# A nanobody against a Rhizobium/Agrobacterium KTSC domain

The methionine that begins the target chain is itself part of the site. It leads into a β-strand that lies beside a helix and a short loop. The target is a KTSC domain-containing protein from the Rhizobium/Agrobacterium group, and the binder is a 124-residue nanobody.

Target sequence: MTIRVELRSKLVEAASYEDAAQLMRVYLTNGQMRDYVEVPRTVFEQLVGARSAGHYFMEHIRGRFRHPD

Starting nanobody: QVQLVESGGGSVQAGGSLRLSCAASGSISSFNAMAWFRQAPGKGREGVAVIGYRKAYNDAVKGRFTISQDNAKNTLYLQMNSLKPEDTAMYYCAATSQDPNSVLSLFLGNGDYWGQGTQVTVSS

Co-folded model of the target and the binder:
């Protein structure tokens, strides 16, 4: 099951997470989607709880996790 | 004691719309999150939508369902558009007053209060 959370920041519109696969998809406000693998649920939880989801994405996710093969 | 009572279920043809309501006996502003769950025959109960600090949805209902609440009426809503036969299920209201990350916790089934459910049937 995949959960999709509305973030509505300037950079990140939404993110989704499939816990069993540790797969996160980030939906950017420019319409791009970026997939990340081996993302611990705690990282997704921190993104969802962040005061600035865009800042959290830039600092802790982009360039920090692999894309799917 | 908090009681949650769902209403608005029924039968509808595919492509139709329904709006579910969940009336609470206590103030809904005291909850950190509220949610809708559903259970189809022969399947496990699954989260549909949660509202709290943020909104979250099961990806299967993305763009078709909208969760909302009206604090003045002490009521949680689920607007269901573009209904499909696979949406047929018993729909439950749930709530939690626990911890700041309650949106994800509730979505995974960790609710403190549960309603009795309202049936939604979508025919092709």
């Amino acid at each position: 099951m995949t959960i999709r959370v509305e973030l509505r920041s300037k950079l990140v519109e939404a993110a989704s997470y499939e816990d069993a696969a540790q797969l996160m998809r980030v939906y950017l406000t420019n319409g791009q989607m970026r997939d990340y693998v081996e993302v611990p649920r705690t990282v997704f939880e921190q993104l969802v709880g962040a005061r600035s989801a865009g800042h959290y994405f830039m600092e802790h996710i982009r360039g920090r996790f692999r894309h799917p093969d | 004691q908090v009681q949650l009572v769902e209403s608005g279920g029924g039968s509808v043809q595919a492509g139709g719309s329904l709006r579910l309501s969940c009336a609470a006996s206590g103030s809904i502003s005291s909850f950190n999150a509220m949610a809708w769950f559903r259970q189809a025959p022969g399947k496990g109960r699954e989260g549909v939508a949660v509202i709290g600090y943020r909104k979250a949805y099961n990806d299967a209902v993305k763009g078709r369902f909208t969760i909302s609440q009206d604090n003045a009426k002490n009521t949680l809503y689920l607007q269901m558009n573009s209904l499909k036969p696979e949406d047929t299920a018993m729909y439950y209201c749930a709530a939690t007053s626990q911890d700041p990350n309650s949106v994800l916790s509730l979505f995974l089934g960790n609710g403190d209060y549960w309603g009795q459910g309202t049936q939604v049937t979508v025919s092709s």

All structures and outcomes here come from computed predictions of the interface, and no affinity has been measured. Numbering is sequential along each chain, without an antibody scheme. Each mutant is built on and compared with the reference, the best nanobody so far.

At the start, the binder's CDR2 runs along the target strand, with backbone hydrogen bonds from Lys55, Tyr57 and Asp59 to target Glu6, Arg4 and Thr2, respectively. In CDR3, Leu104 meets the target helix and Phe107 meets the N-terminus.

## CDR2 and the neighbouring CDR3 side chains

The first mutant combines Y53H, R54Y, Y57H and F107I. Binder Tyr53 grazes the target from Val48 to Arg51, Tyr57 pairs with the strand, and Phe107 rests on target Met1 and Ile3. Binder Arg54 lies against target Val5, Leu7 and Val48 and hydrogen-bonds to the backbone of Leu7, Val48 and Ala50. The mutant is expected to be a much weaker binder. It has no reliable placement, possibly because tyrosine cannot reproduce arginine's spread of hydrogen bonds, though any of the mutations may contribute.

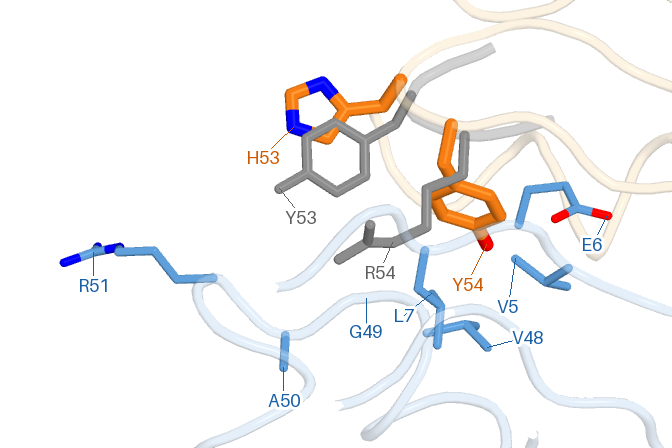
R54Y and Y53H near target Val5, Leu7 and Val48 to Arg51, with old side chains gray, new ones orange and target residues blue. In every panel, a dashed line is a polar contact in that particular model; the text goes by what most predictions agree on, which may be fewer bonds.

R54M, Y57D, L104E and F107I again replace binder Arg54, Tyr57 and Phe107, along with Leu104, which touches target Phe44 and Glu45. Predicted affinity decreases sharply. The model finds no convincing complex. Methionine lacks arginine's hydrogen-bond donors, and a glutamate at 104 would face the like charge of target Glu45, so both are plausible causes.

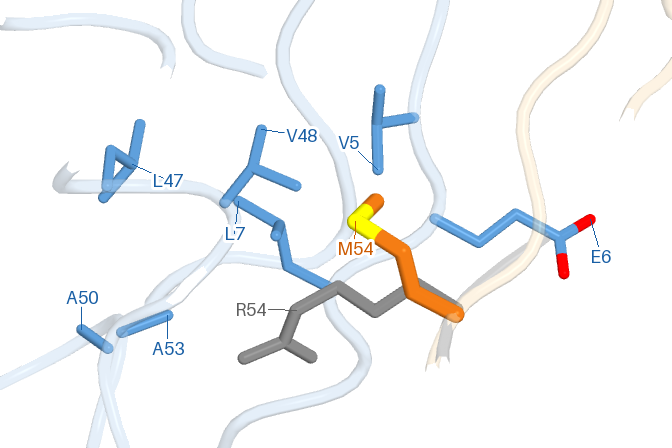
R54M, laid onto the reference pose, near target Val5, Leu7, Val48 and Ala50.

## The CDR3 loop and the strand edge

N101P changes a CDR3 asparagine that has no steady contact with the target. It is predicted to be harmless but brings no gain. The proline also stays clear, while binder Leu104 trades target Phe44 for Arg41, suggesting that the loop can shift a little at no cost. The starting design remains the reference.

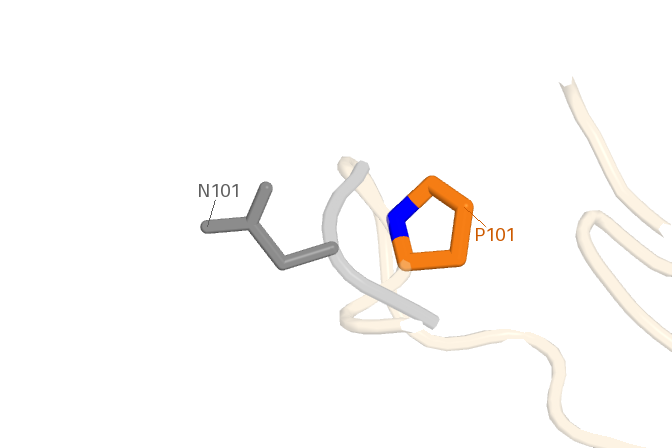
N101P, with no target residue close enough to be drawn.

K55F replaces the binder lysine that lies against target Glu6 and shares a backbone hydrogen bond with it. The predicted effect is neutral, and the mutation is not kept. Phenylalanine preserves both interactions, so the lysine's positive charge seems to add little despite the nearby acid.

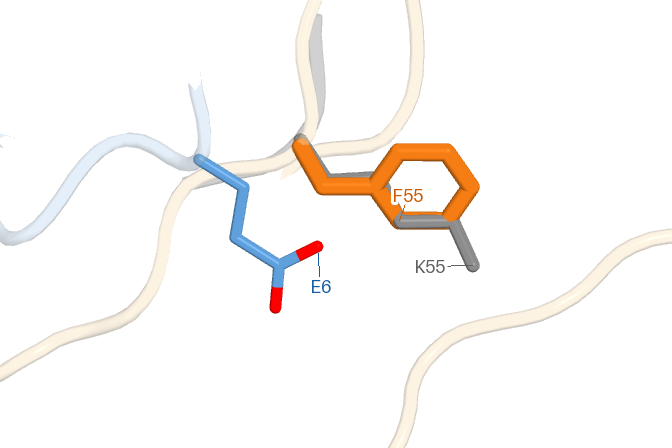
K55F beside target Glu6.

The next mutant carries R54L, K55R, A56P and L104M. The original residues reach the target's loop backbone, Glu6, Ile3 and Val5, and the helix, respectively. By the model, it is less likely to bind. Its position on the target is uncertain. Leucine cannot make the side-chain hydrogen bonds of Arg54, and proline may distort the paired strand, but these effects cannot be separated.

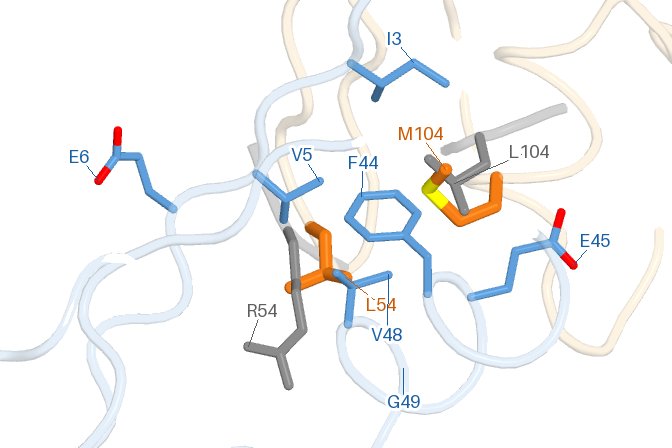
R54L and L104M among target Ile3, Val5, Glu6, Phe44, Glu45 and Val48.

F107L alone removes the aromatic ring that covers target Met1 and Ile3. This is predicted to be harmful. No dependable pose emerges. Leucine is hydrophobic too, so the inference is that, with the rest of this CDR3 unchanged, the patch is better covered by a broad ring.

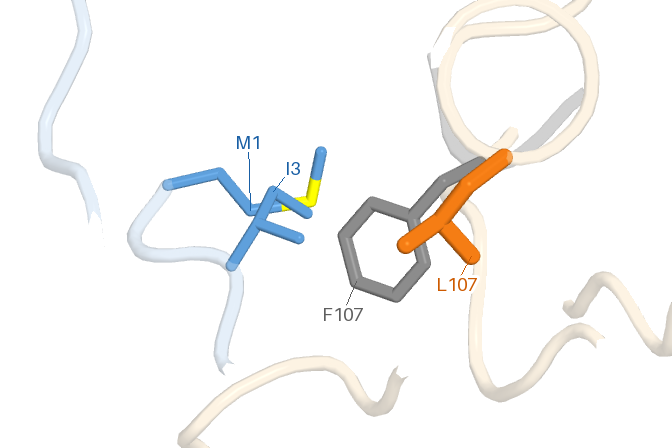
F107L next to target Met1 and Ile3.

K55M returns to the binder lysine paired with target Glu6. Predicted affinity is essentially unchanged, and the reference stays. Methionine keeps the contact and the backbone hydrogen bond, just as phenylalanine does. This position appears to work mainly through its main chain.

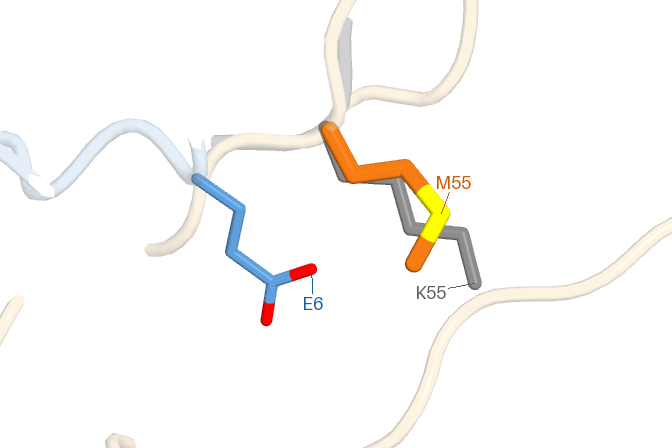
K55M beside target Glu6.

## Around the target's N-terminal segment

A56L, Q98R, S102L and F107L come together. Binder Ala56 sits on target Ile3 and Val5, and Phe107 on Met1 and Ile3, while Gln98 and Ser102 have no lasting contacts. The predicted effect is strongly negative. The model cannot place this mutant with confidence. F107L, unfavorable alone, may explain part of the loss, and nothing here singles out the other mutations.

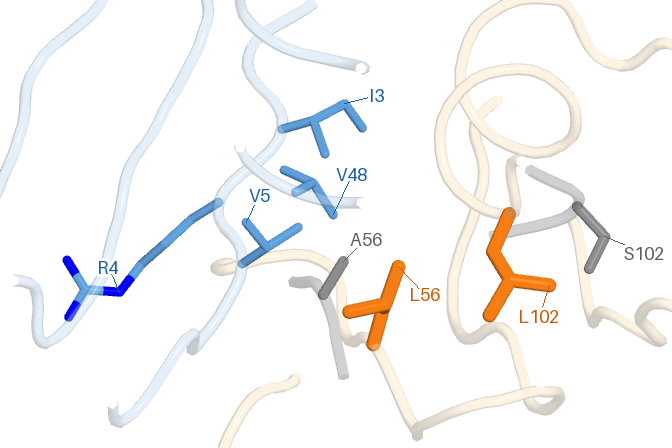
A56L and S102L near target Ile3, Arg4, Val5 and Val48.

A56E, Y57K, D59S and F107S alter binder residues that together meet the target from Met1 to Val5. The combination is predicted to be very harmful. With no trustworthy pose, the explanation rests on chemistry: glutamate brings a charge to the hydrophobic target Ile3 and Val5, and serine at 107 leaves Met1 and Ile3 with little cover.

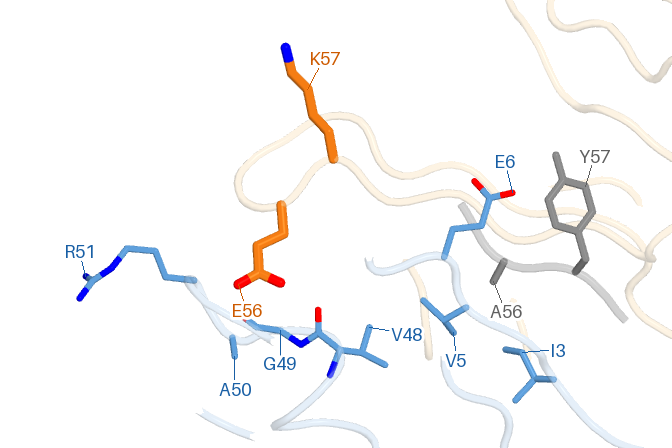
A56E and Y57K, laid onto the reference pose, near target Ile3, Val5, Glu6 and Val48 to Arg51.

Another mutant joins I28T, Y53S, A56L and L104E. Binder Ile28, in CDR1, makes no steady contact, Tyr53 skims the target loop, Ala56 faces the strand, and Leu104 touches target Phe44 and Glu45. The mutant is far less likely to bind, by the model. No clear arrangement is found. An acid facing the partly hydrophobic, partly acidic helix is again a suspect, though it is never tested alone.

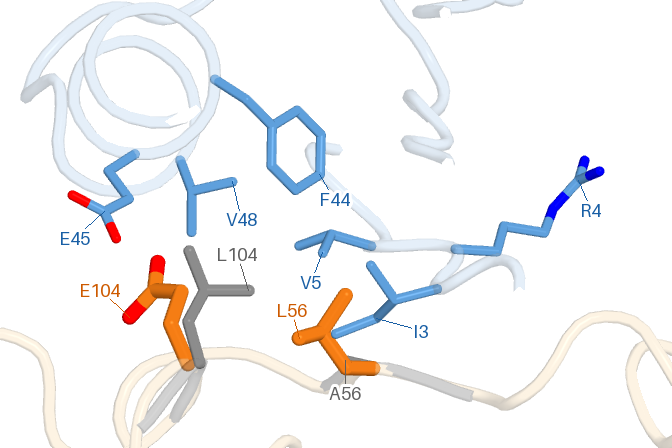
L104E and A56L, laid onto the reference pose, near target Ile3, Val5, Phe44, Glu45 and Val48.

N58F swaps the binder asparagine that touches target Met1 for a large aromatic residue. Predicted affinity decreases. The phenylalanine still touches Met1, so the contacts do not explain the loss.

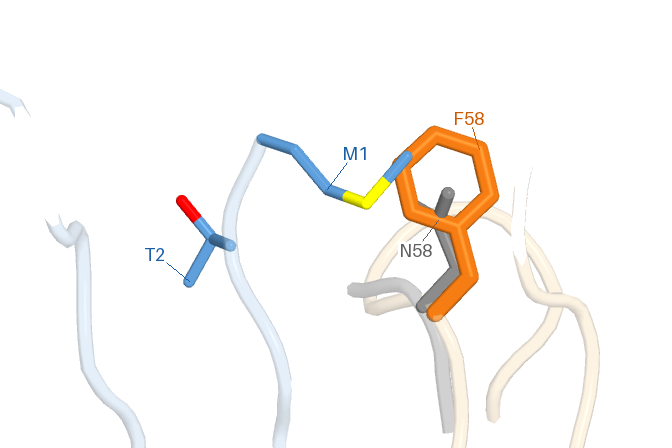
N58F beside target Met1 and Thr2.

Y53M, R54S, K55P and N58D rewrite much of CDR2, at residues that meet the target's loop, Val5, Glu6, Leu7 and Met1. A much weaker binder is expected. The complex is no longer reliably modelled. Serine is probably too short to stand in for Arg54, and proline at 55 has no backbone NH to offer in strand pairing.

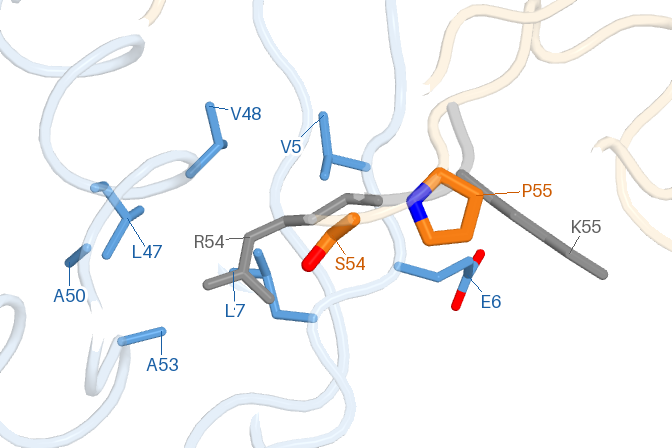
R54S and K55P, laid onto the reference pose, near target Val5, Glu6, Leu7, Val48 and Ala50.

Y53F, N58D, D59S and L104A affect the binder's contacts with the target loop, Met1, Thr2 and the helix, respectively. The predicted effect is negative. Binder Phe53 still only brushes the loop, Ser59 keeps the backbone pairing with target Thr2 and bonds to it through its side chain too, and Leu108 gains contact with target Arg41. However, binder Asp58 hardly reaches target Met1, and Ala104 only grazes the helix. This looser packing may account for the decline.

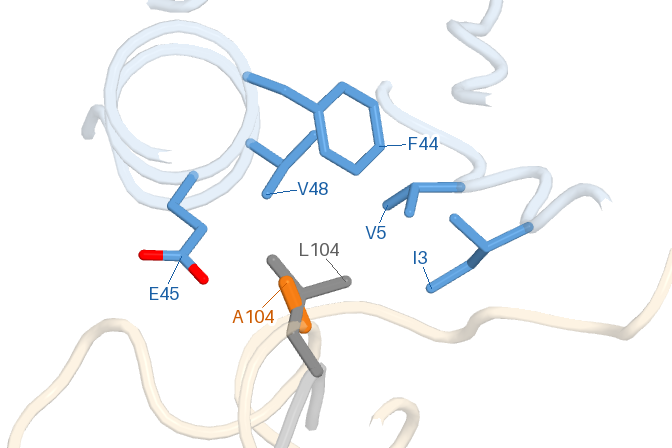
L104A facing target Ile3, Val5, Phe44, Glu45 and Val48.

## CDR3 against the target helix

P100I, S102L, F107L and N110R all lie in CDR3, where only Phe107 of the replaced residues steadily touches the target, at Met1 and Ile3. The mutant is expected to bind about as well as the reference and is not kept. Binder Leu107 holds both contacts and adds target Arg41, while the other new side chains stay clear. Binder Asn101 now meets target Glu45, and Val103 meets Phe44 and Val48. Meanwhile, binder Ala56 loses target Ile3 and Leu104 loses Phe44. A rearranged loop may offset the cost that F107L has alone.

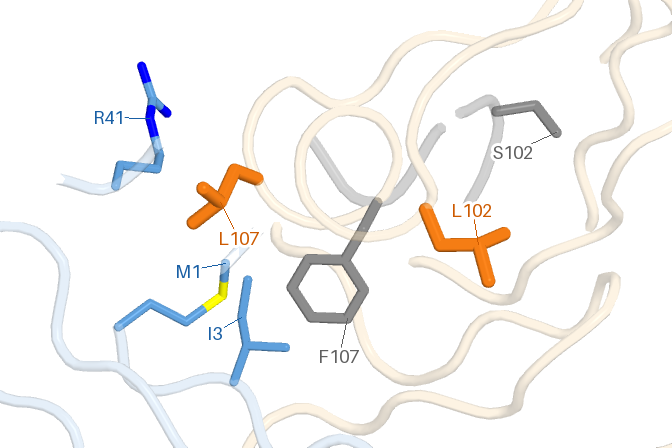
F107L and S102L with target Met1, Ile3 and Arg41, the old binder laid onto the new pose.

L104I changes only the branching of the binder side chain that rests on target Phe44 and Glu45. Predicted affinity increases, and this mutant becomes the reference. Isoleucine retains both contacts and adds target Val48. In this setting, its shape seems to fit the helix surface more fully.

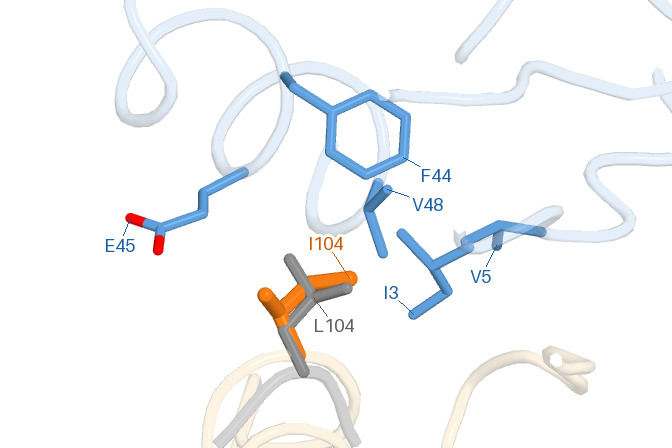
L104I with target Ile3, Val5, Phe44, Glu45 and Val48.

Y57E, N58S, N101Q and F107L are added to that reference. Binder Tyr57 pairs with target Arg4, Asn58 touches Met1, Asn101 just reaches Gly49, and Phe107 covers Met1 and Ile3. The predicted effect is large and negative. The model settles on no firm pose. Losing both aromatic rings could be responsible, and Glu57 might also be repelled by target Glu6.

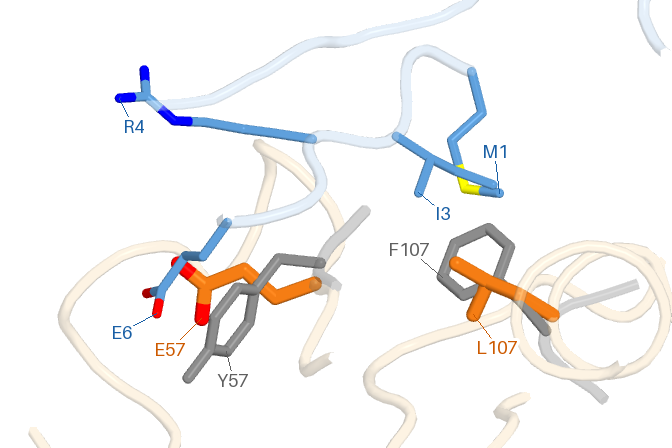
Y57E and F107L near target Met1, Ile3, Arg4 and Glu6.

The next combination is Y53F, A56L, I104L and L108D. In the reference, Tyr53 lightly touches the target loop, Ala56 sits on target Ile3 and Val5, Ile104 spans Phe44, Glu45 and Val48, and Leu108 grazes Arg41. This mutant is expected to be a stronger binder and becomes the reference.

Binder Asp108 forms a salt bridge with target Arg41, Phe53 settles against Gly49 and Ala50, and Leu56 covers Ile3 and Val5. The restored Leu104 touches target Glu45 and Val48 but not Phe44, and binder Tyr57 gains contact with target Glu6. Charge pairing and fuller packing plausibly both help, although no mutation is isolated. Y53F and A56L also occur in mutants that fare poorly, so their companions evidently matter.

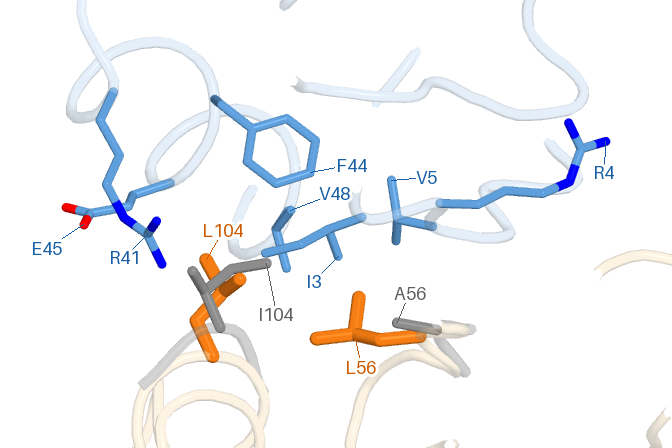
I104L and A56L among target Ile3, Val5, Arg41, Phe44, Glu45 and Val48.

F53Y, L56D, L104Y and D108P revisit those positions, where the binder meets target Gly49 and Ala50, Ile3 and Val5, Glu45 and Val48, and Arg41, respectively. By the model, binding becomes much less likely. No credible pose remains. Proline cannot form the salt bridge, aspartate brings charge to a hydrophobic patch, and tyrosine may crowd the helix.

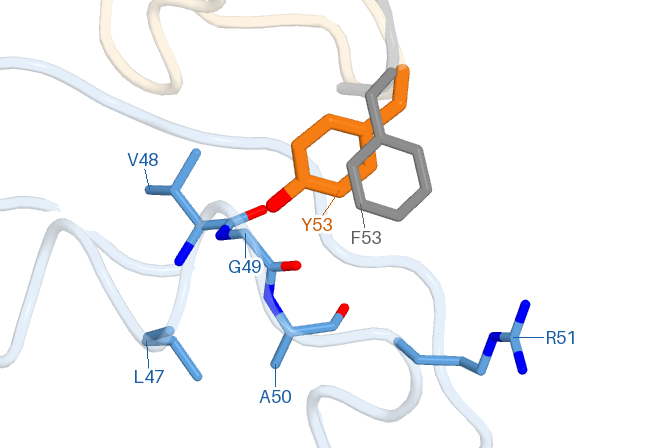
F53Y, laid onto the reference pose, beside target Leu47 to Arg51.

## The whole interface

The best design carries Y53F, A56L and L108D, with position 104 back at leucine. It is expected to be a much stronger binder than the starting nanobody, although its modelled interface is only moderately confident.

Final nanobody: QVQLVESGGGSVQAGGSLRLSCAASGSISSFNAMAWFRQAPGKGREGVAVIGFRKLYNDAVKGRFTISQDNAKNTLYLQMNSLKPEDTAMYYCAATSQDPNSVLSLFDGNGDYWGQGTQVTVSS

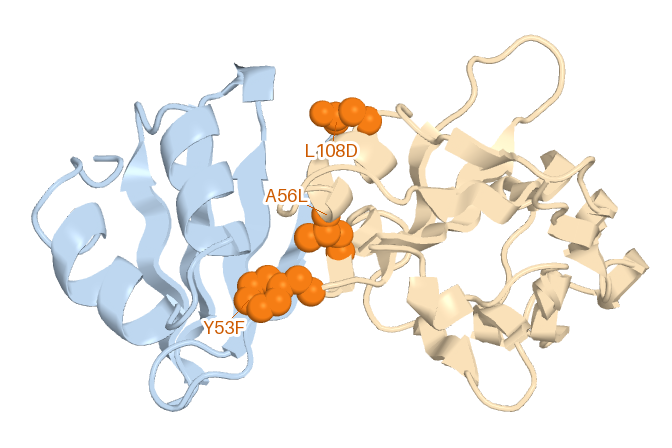
The final complex, with the target pale blue, the binder pale orange and side chains that differ from the start as orange spheres.

## What the target wants

The predictions favor a CDR2 whose backbone at 55, 57 and 59 pairs with target Glu6, Arg4 and Thr2. Position 55 accepts lysine, methionine or phenylalanine. They also favor keeping binder Arg54, which bonds to the target backbone, and Tyr57, though both are only ever replaced alongside other mutations.

Around this strand, the model prefers hydrophobic cover: phenylalanine at 53 on the target loop, leucine at 56 on target Ile3 and Val5, leucine or isoleucine at 104 on the helix, and phenylalanine at 107 on target Met1 and Ile3. Aspartate at 108 complements target Arg41. The support for Phe53, Leu56 and Asp108 applies to them as a set.

Single mutations argue against phenylalanine at 58 and against leucine at 107 in an otherwise unchanged CDR3. Less directly, the predictions disfavor acids at 56 or 104, a very small side chain at 104, and proline within the paired strand.